# Nanobody design against a Roseimaritima DUF4174 domain-containing protein

Target, a DUF4174 domain-containing protein from Roseimaritima, possibly one domain of it: MSDPNAFQPVLVIVDGAPALWRLSEPVEGSQSDGGALALAVFSDAERANQYGQSELGAGRFRIETPDPQVTVRVLAACVQQGVAVAVLNPTGTTAGRAFDLKAILRRVREQLRAGEPLQF

Starting nanobody: QVQLVESGGGLVQAGGSLRLSCTASGYPVSRAFMAWYRQAPGKERELVAAITRSGRLLYADSVKGRFTISRDNTKNTVSLQMDSLKPEDTAVYYCNAQITSPTTGEITRFWGQGTQVTVSS

Backbone model:
Amino acid sequence: MSDPNAFQPVLVIVDGAPALWRLSEPVEGSQSDGGALALAVFSDAERANQYGQSELGAGRFRIETPDPQVTVRVLAACVQQGVAVAVLNPTGTTAGRAFDLKAILRRVREQLRAGEPLQF
Amino acid sequence: QVQLVESGGGLVQAGGSLRLSCTASGYPVSRAFMAWYRQAPGKERELVAAITRSGRLLYADSVKGRFTISRDNTKNTVSLQMDSLKPEDTAVYYCNAQITSPTTGEITRFWGQGTQVTVSS
């Protein structure tokens, strides 16, 4: 039985790639000229859908709940592209909780190796 | 518990200088993304300057060449040297720290109480 408080990383996919969210203030790793881009992640499909509908519009996105190994690949790809932060359950103006993406990649890899539920 | 305390604010004539200091307790400034923000009456809070964990510096365009952020790891302080001050620099200045949890990776922000800087013409 999985931990009832565990969150699965749900993604909003736009044009074949995970949605990014623009932070208005700098974070570690950000560029000075435009703020940081963060990976948007969601605790459930309902929040992801609300985000996609309100920010992107119907028909412009799909929702994915990747299995753990795909999740690791998505996080690693984001890190390689210079995305330093993930934001959990962002809305149009609110970033929600923010996470160092390399740190959560390390956590997800450890959880996968141990056979534990993925948790943000 | 992380606490940030600003000092060094005050009243100064245009063209003058002030040095703000932010002393951190409960966490080493060398391991945090440290920043100075300011908020003038009726305006949104804005970034003034930041120093990353690796020592990379960021400045708002309006202060480049006049302000210098620095970090002293032995005193656990971050300072903002403000030269060639203008009346539009008048604001409450806030020290800010972004700290990454070593266990969860979550980024938490901490704020000081603010220190008033007033630049008279």
């Amino acid at each position: 039985m999985s931990d009832p408080n565990a969150f699965q990383p749900v993604l909003v996919i736009v044009d074949g790639a995970p949605a990014l969210w623009r932070l208005s203030e700098p974070v570690e790793g950000s560029q000075s000229d435009g703020g940081a881009l963060a990976l948007a992640v969601f605790s459930d499909a309902e929040r992801a859908n609300q985000y996609g509908q309100s920010e992107l519009g119907a028909g412009r996105f799909r929702i994915e709940t990747p299995d753990p190994q795909v999740t690791v690949r998505v996080l690693a790809a984001c890190v390689q592209q210079g995305v330093a932060v993930a934001v959990l359950n962002p809305t149009g103006t609110t970033a929600g909780r923010a996470f160092d993406l390399k740190a959560i990649l390390r956590r997800v890899r450890e959880q996968l190796r141990a056979g534990e539920p993925l948790q943000f | 518990q992380v606490q940030l305390v600003e000092s060094g604010g005050g009243l100064v004539q245009a063209g003058g200088s002030l040095r703000l200091s932010c002393t951190a307790s409960g966490y080493p400034v060398s391991r945090a993304f440290m920043a100075w923000y300011r908020q003038a009456p009726g305006k949104e809070r804005e970034l003034v300057a930041a120093i990353t964990r690796s020592g990379r510096l960021l400045y708002a365009d309006s202060v480049k060449g006049r302000f210098t952020i620095s970090r002293d790891n032995t005193k656990n302080t971050v300072s903002l040297q403000m030269d060639s001050l203008k009346p539009e620099d008048t604001a409450v200045y806030y020290c800010n720290a972004q700290i990454t949890s070593p266990t969860t990776g979550e980024i938490t922000r901490f704020w000081g109480q603010g220190t008033q800087v007033t630049v008279s013409s």

The site combined an acidic target loop, E25 to D33, with the strand from R97 to D100. At the start, binder F33, Y37, L47, R53, L58, Q98 and R109 met the loop, while binder G105 and I107 in CDR3 formed backbone hydrogen bonds with the strand. Numbering is sequential along each chain and follows no antibody scheme.

All structures and changes in binding were computed, not measured. Each variant was built on and compared with the working design, the best up to that point.

## 1. L58K

The CDR2 swap L58K was predicted to weaken binding and was dropped. Leucine had rested against target S32, whereas lysine hydrogen-bonded to its backbone. An exposed bond, competing with water, may have been a poor trade for nonpolar contact.

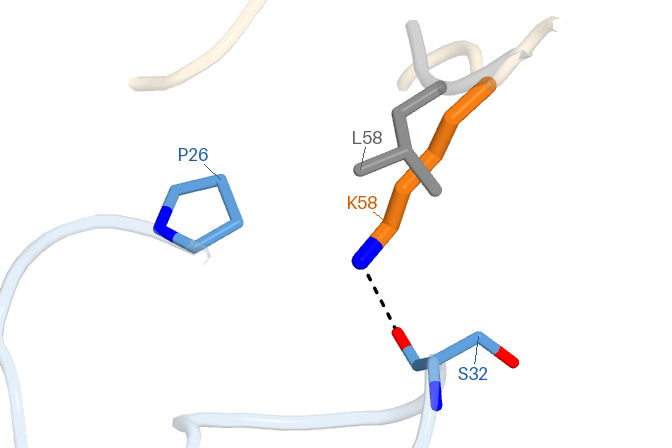
L58K near target P26 and S32, with the old side chain gray, the new one orange and target residues blue. The close-ups each come from a single predicted structure, whose polar contacts are dashed; the text follows the consensus of the predictions, so the two can differ.

## 2. Q98R

With Q98R in CDR3, predicted affinity increased, giving a new working design. Glutamine had touched target V27 and hydrogen-bonded to the P26 backbone. Arginine gave up V27 but kept the bond and added a salt bridge to target E25, the likely source of the gain. Contact with P26 also passed from binder F33 to L58.

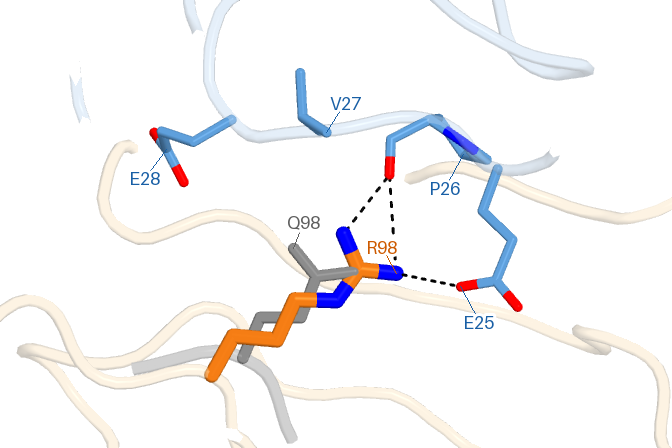
Q98R beside target E25, P26, V27 and E28.

## 3. E106Y

E106Y, also in CDR3, was predicted to diminish binding sharply and was discarded. Like glutamate, tyrosine lay against target R97 and F99, and it added hydrogen bonds to target D3 and the backbone of N5 and A6. These apparently could not make up for the lost salt bridge to R97.

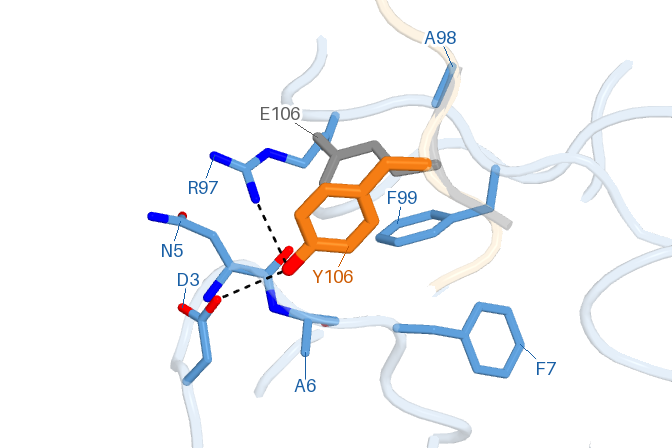
E106Y among target D3, N5, A6, R97 and F99.

## 4. T100V

The CDR3 swap T100V left predicted affinity essentially unchanged, so threonine stayed. The similarly shaped valine sat against target D100 as threonine had, and binder R56 picked up contact with target Q31. Threonine's hydroxyl seemed to contribute little here.

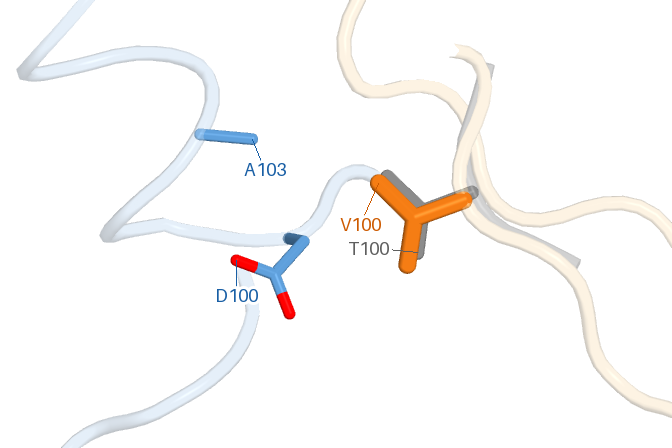
T100V next to target D100 and A103.

## 5. I107E and R109Y

Pairing I107E with R109Y in CDR3 made the nanobody far less likely to bind, by the model, and neither was kept. Isoleucine had nestled against target A98, F99 and D100, and arginine had formed a salt bridge with target E25. The variant could not be placed reliably. Adding an acid near D100 and removing a partner of E25 were both plausible causes.

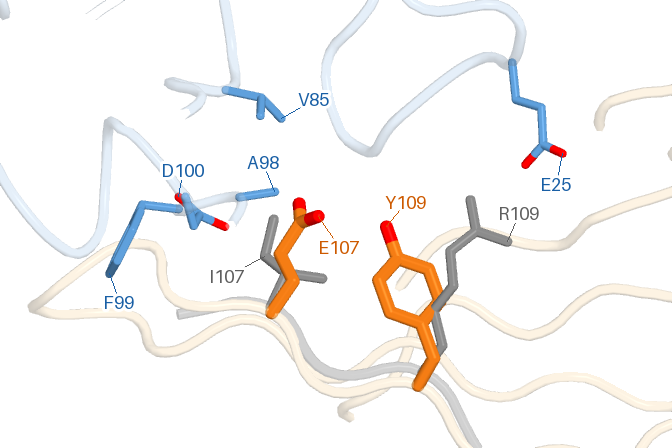
I107E and R109Y overlaid on the working design's pose, with target E25, V85 and A98 to D100.

## 6. T52A

The modelled interface deteriorated with T52A in CDR2, and the swap was set aside. Threonine had leaned on target E28, which alanine scarcely reached. Losing either that contact or the hydroxyl could have been responsible.

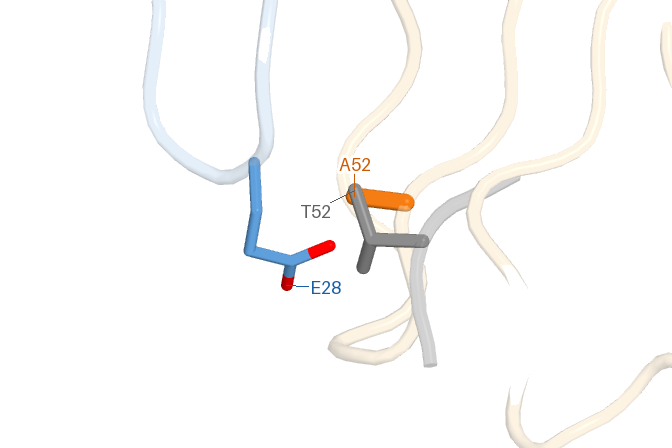
T52A beside target E28.

## 7. L58Y and T100S

Together, L58Y and T100S were predicted to boost binding, and both entered the working design. Tyrosine kept leucine's contact with target P26 and extended to D33, while serine stayed against target D100 and added a hydrogen bond to it. Aromatic rings suit proline, and hydroxyls suit carboxylates, so either swap could have helped.

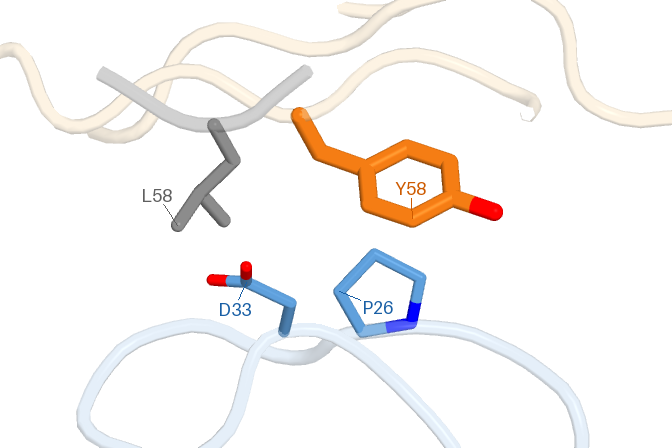
L58Y with target P26 and D33.

## 8. T52S

Predicted affinity increased with T52S, which was carried forward. Serine only grazed target E28, where threonine had made fuller contact, but binder S54 gained a backbone hydrogen bond to E28, and binder R56 now met target Q31 and bonded to its backbone. Alanine had also lost the E28 contact, so a small side chain that retains a hydroxyl may have let CDR2 settle better.

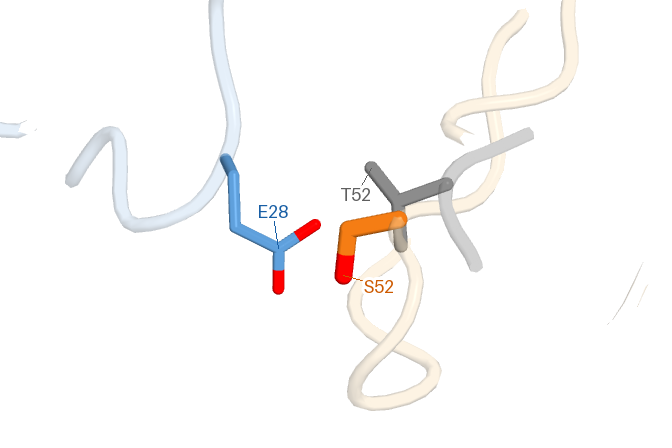
T52S beside target E28.

## 9. S54T and E106D

Combining S54T in CDR2 with E106D was predicted to weaken binding greatly, and the pair was dropped. Position 54 lost its backbone hydrogen bond to target E28. The shorter aspartate kept the salt bridge to target R97 and contact with F99, but no longer lay along R97. Keeping the charge was thus not enough, though the blame could not be divided.

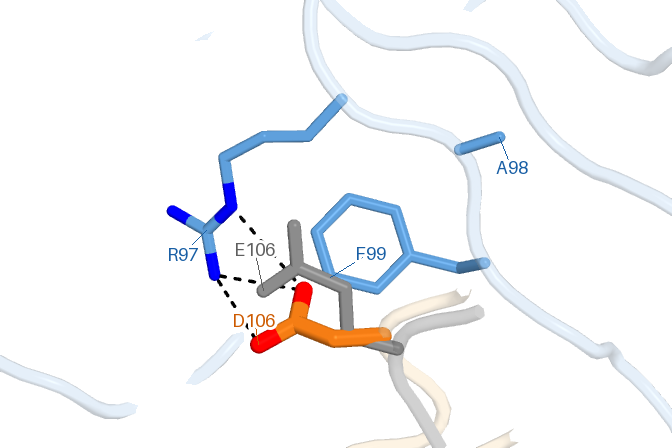
E106D with target R97, A98 and F99.

## 10. R56K and E106R

With R56K in CDR2 and E106R, predicted affinity decreased steeply, and neither was retained. Binder R56 had hydrogen-bonded to the backbone of target S30 and Q31, and E106 had paired with target R97. The model found no dependable binding arrangement. Repulsion from R97 was a plausible cause, as was lysine's more limited hydrogen bonding.

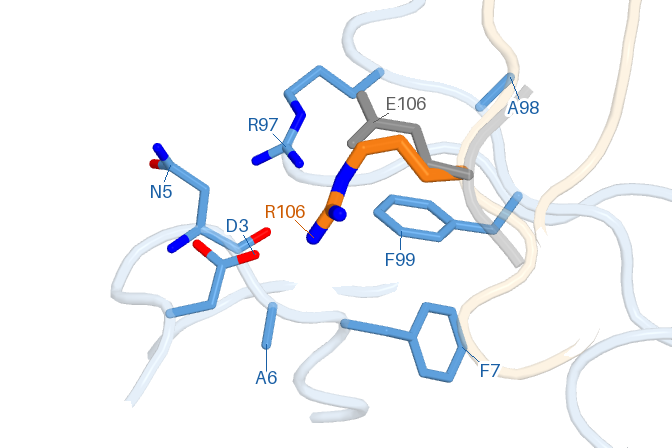
E106R overlaid on the working design's pose, near target D3, N5, A6, R97 and F99.

## 11. F33K

F33K in CDR1 made binding much less likely, by the model, so phenylalanine stayed. The ring had covered target V27 and E28, whereas lysine found no stable partner despite the nearby acids. Binder R53 also lost its backbone bond and close fit to E28, and binder L47 left target E25, suggesting that the ring supported its neighbours.

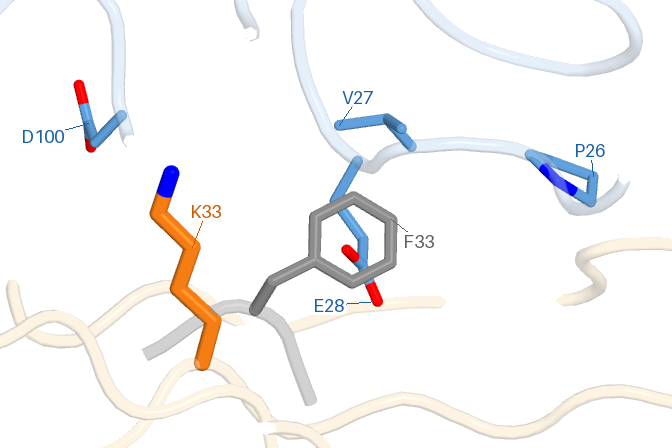
F33K near target P26, V27, E28 and D100.

## 12. S100D

S100D was predicted to diminish binding and was not adopted. Serine's hydrogen bond to target D100 gave way to two carboxylates close together, and binder I107 lost contact with that same target residue. Charge repulsion was the likely reason.

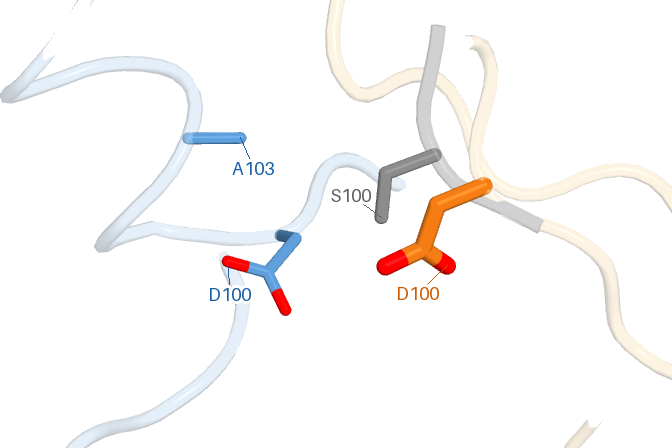
Binder swap S100D facing target D100 and A103.

## 13. F33Y and Y58W

The modelled interface deteriorated badly with F33Y and Y58W, and both were discarded. Position 33 still covered target V27 and E28. Binder Y58 had by now been touching target P26, S30 and S32 and bonding to the S30 backbone, but tryptophan kept only P26. Binder S54, R56 and Y59 also lost hydrogen bonds to the loop. The larger ring may have displaced CDR2, although a role for F33Y could not be excluded.

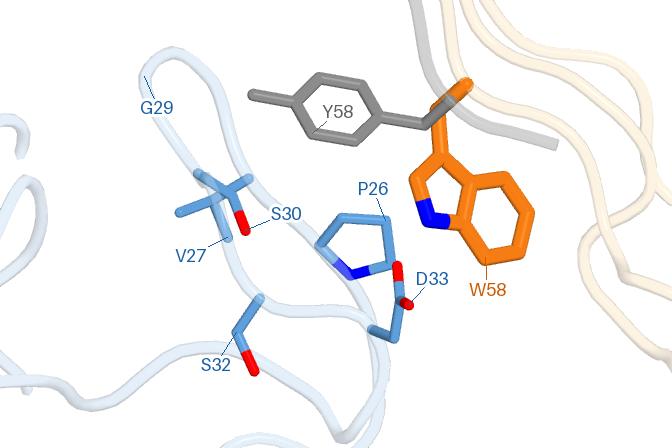
Y58W along the target loop, including P26, S30, S32 and D33.

## 14. F33I and R98L

F33I with R98L brought a large decrease in predicted affinity, and the working design stood. Isoleucine preserved contact with target V27 and E28. Leucine merely brushed V27, forfeiting arginine's salt bridge to target E25 and hydrogen bond to the P26 backbone. Binder L47 lost target E25, and R56 lost target Q31. The contacts pointed toward R98L without isolating it.

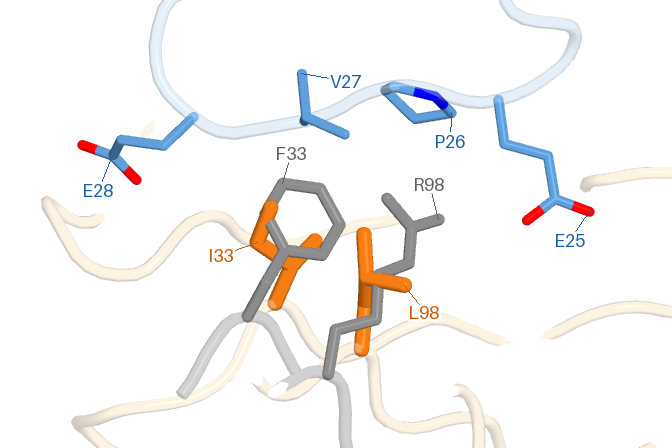
F33I and R98L with target E25 to E28.

## 15. Y59H

Y59H in CDR2 made little difference to predicted binding, and tyrosine was retained. Both residues hydrogen-bonded to target D33 through their own backbone, which probably explained the tolerance.

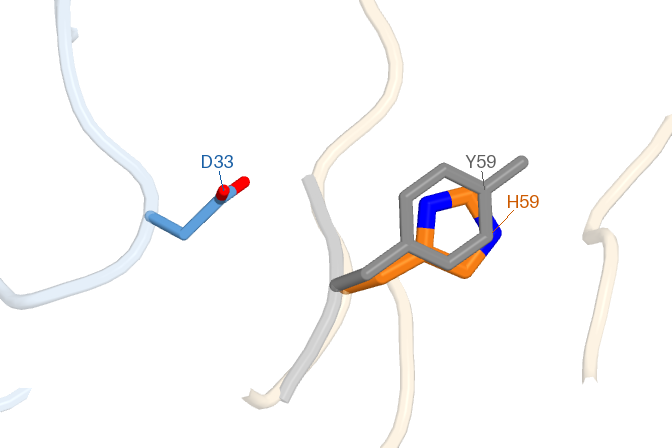
Y59H beside target D33.

## 16. Y59H and R98L

Y59H together with R98L was predicted to weaken binding severely, and the pair was dropped. Leucine lay against target V27 but could not replace arginine's bonds to E25 and P26. Histidine no longer held target D33, binder L47 lost target E25, and binder S54 lost its bond to target E28. Since Y59H alone had been neutral, R98L was the likely cause.

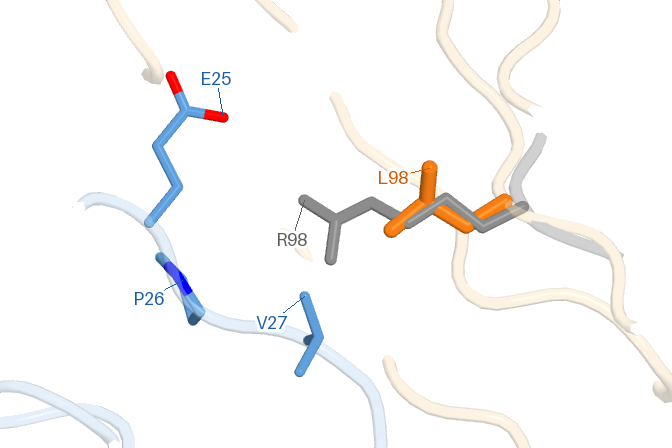
R98L with target E25, P26 and V27.

## 17. I107L

With I107L, the modelled interface deteriorated sharply, so isoleucine stayed. Leucine kept the contacts with target V85, A98, F99 and D100 and the backbone bond to A98, so local contacts did not explain the result. Elsewhere, binder R98 lost its salt bridge to target E25, while R56 and Y59 lost bonds to target Q31 and D33. The different branching may have shifted the whole nanobody.

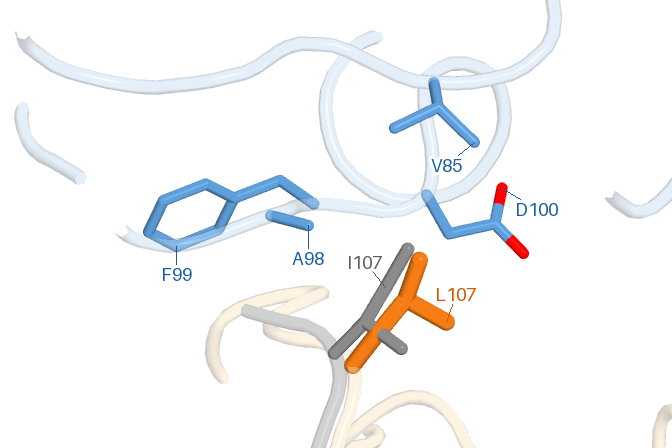
I107L against target V85, A98, F99 and D100.

## The final design

The best design came from variant 8 and carried T52S, L58Y, Q98R and T100S: QVQLVESGGGLVQAGGSLRLSCTASGYPVSRAFMAWYRQAPGKERELVAAISRSGRLYYADSVKGRFTISRDNTKNTVSLQMDSLKPEDTAVYYCNARISSPTTGEITRFWGQGTQVTVSS

It was predicted to bind far more strongly than the starting nanobody, and its interface was modelled with confidence.

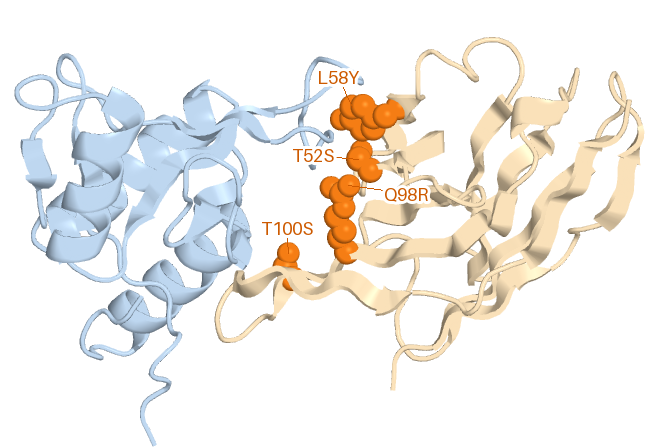
The final complex, with the target pale blue, the binder pale orange and side chains that differ from the start as orange spheres.

## What this target wants

Along the acidic loop, the predictions favored arginine at binder position 98, reaching both target E25 and the P26 backbone, with binder R109 also pairing with E25 and R53 with target E28 and D100. They favored phenylalanine at binder 33 over target V27 and E28, and serine at 52. Tyrosine at 58 was part of an improved pair, and S54 and R56 bonded to the loop, though none of these was tested alone.

Along the strand, the predictions favored isoleucine at binder 107, glutamate at 106 facing target R97, and a small, uncharged residue at 100, with serine able to bond to target D100.

The predictions argued against lysine at binder 33 or 58, alanine at 52, leucine at 98 or 107, tyrosine at 106 and an acid at 100. Positive charge appeared useful where it reached a specific acidic partner, and even conservative swaps could cost contacts across the interface.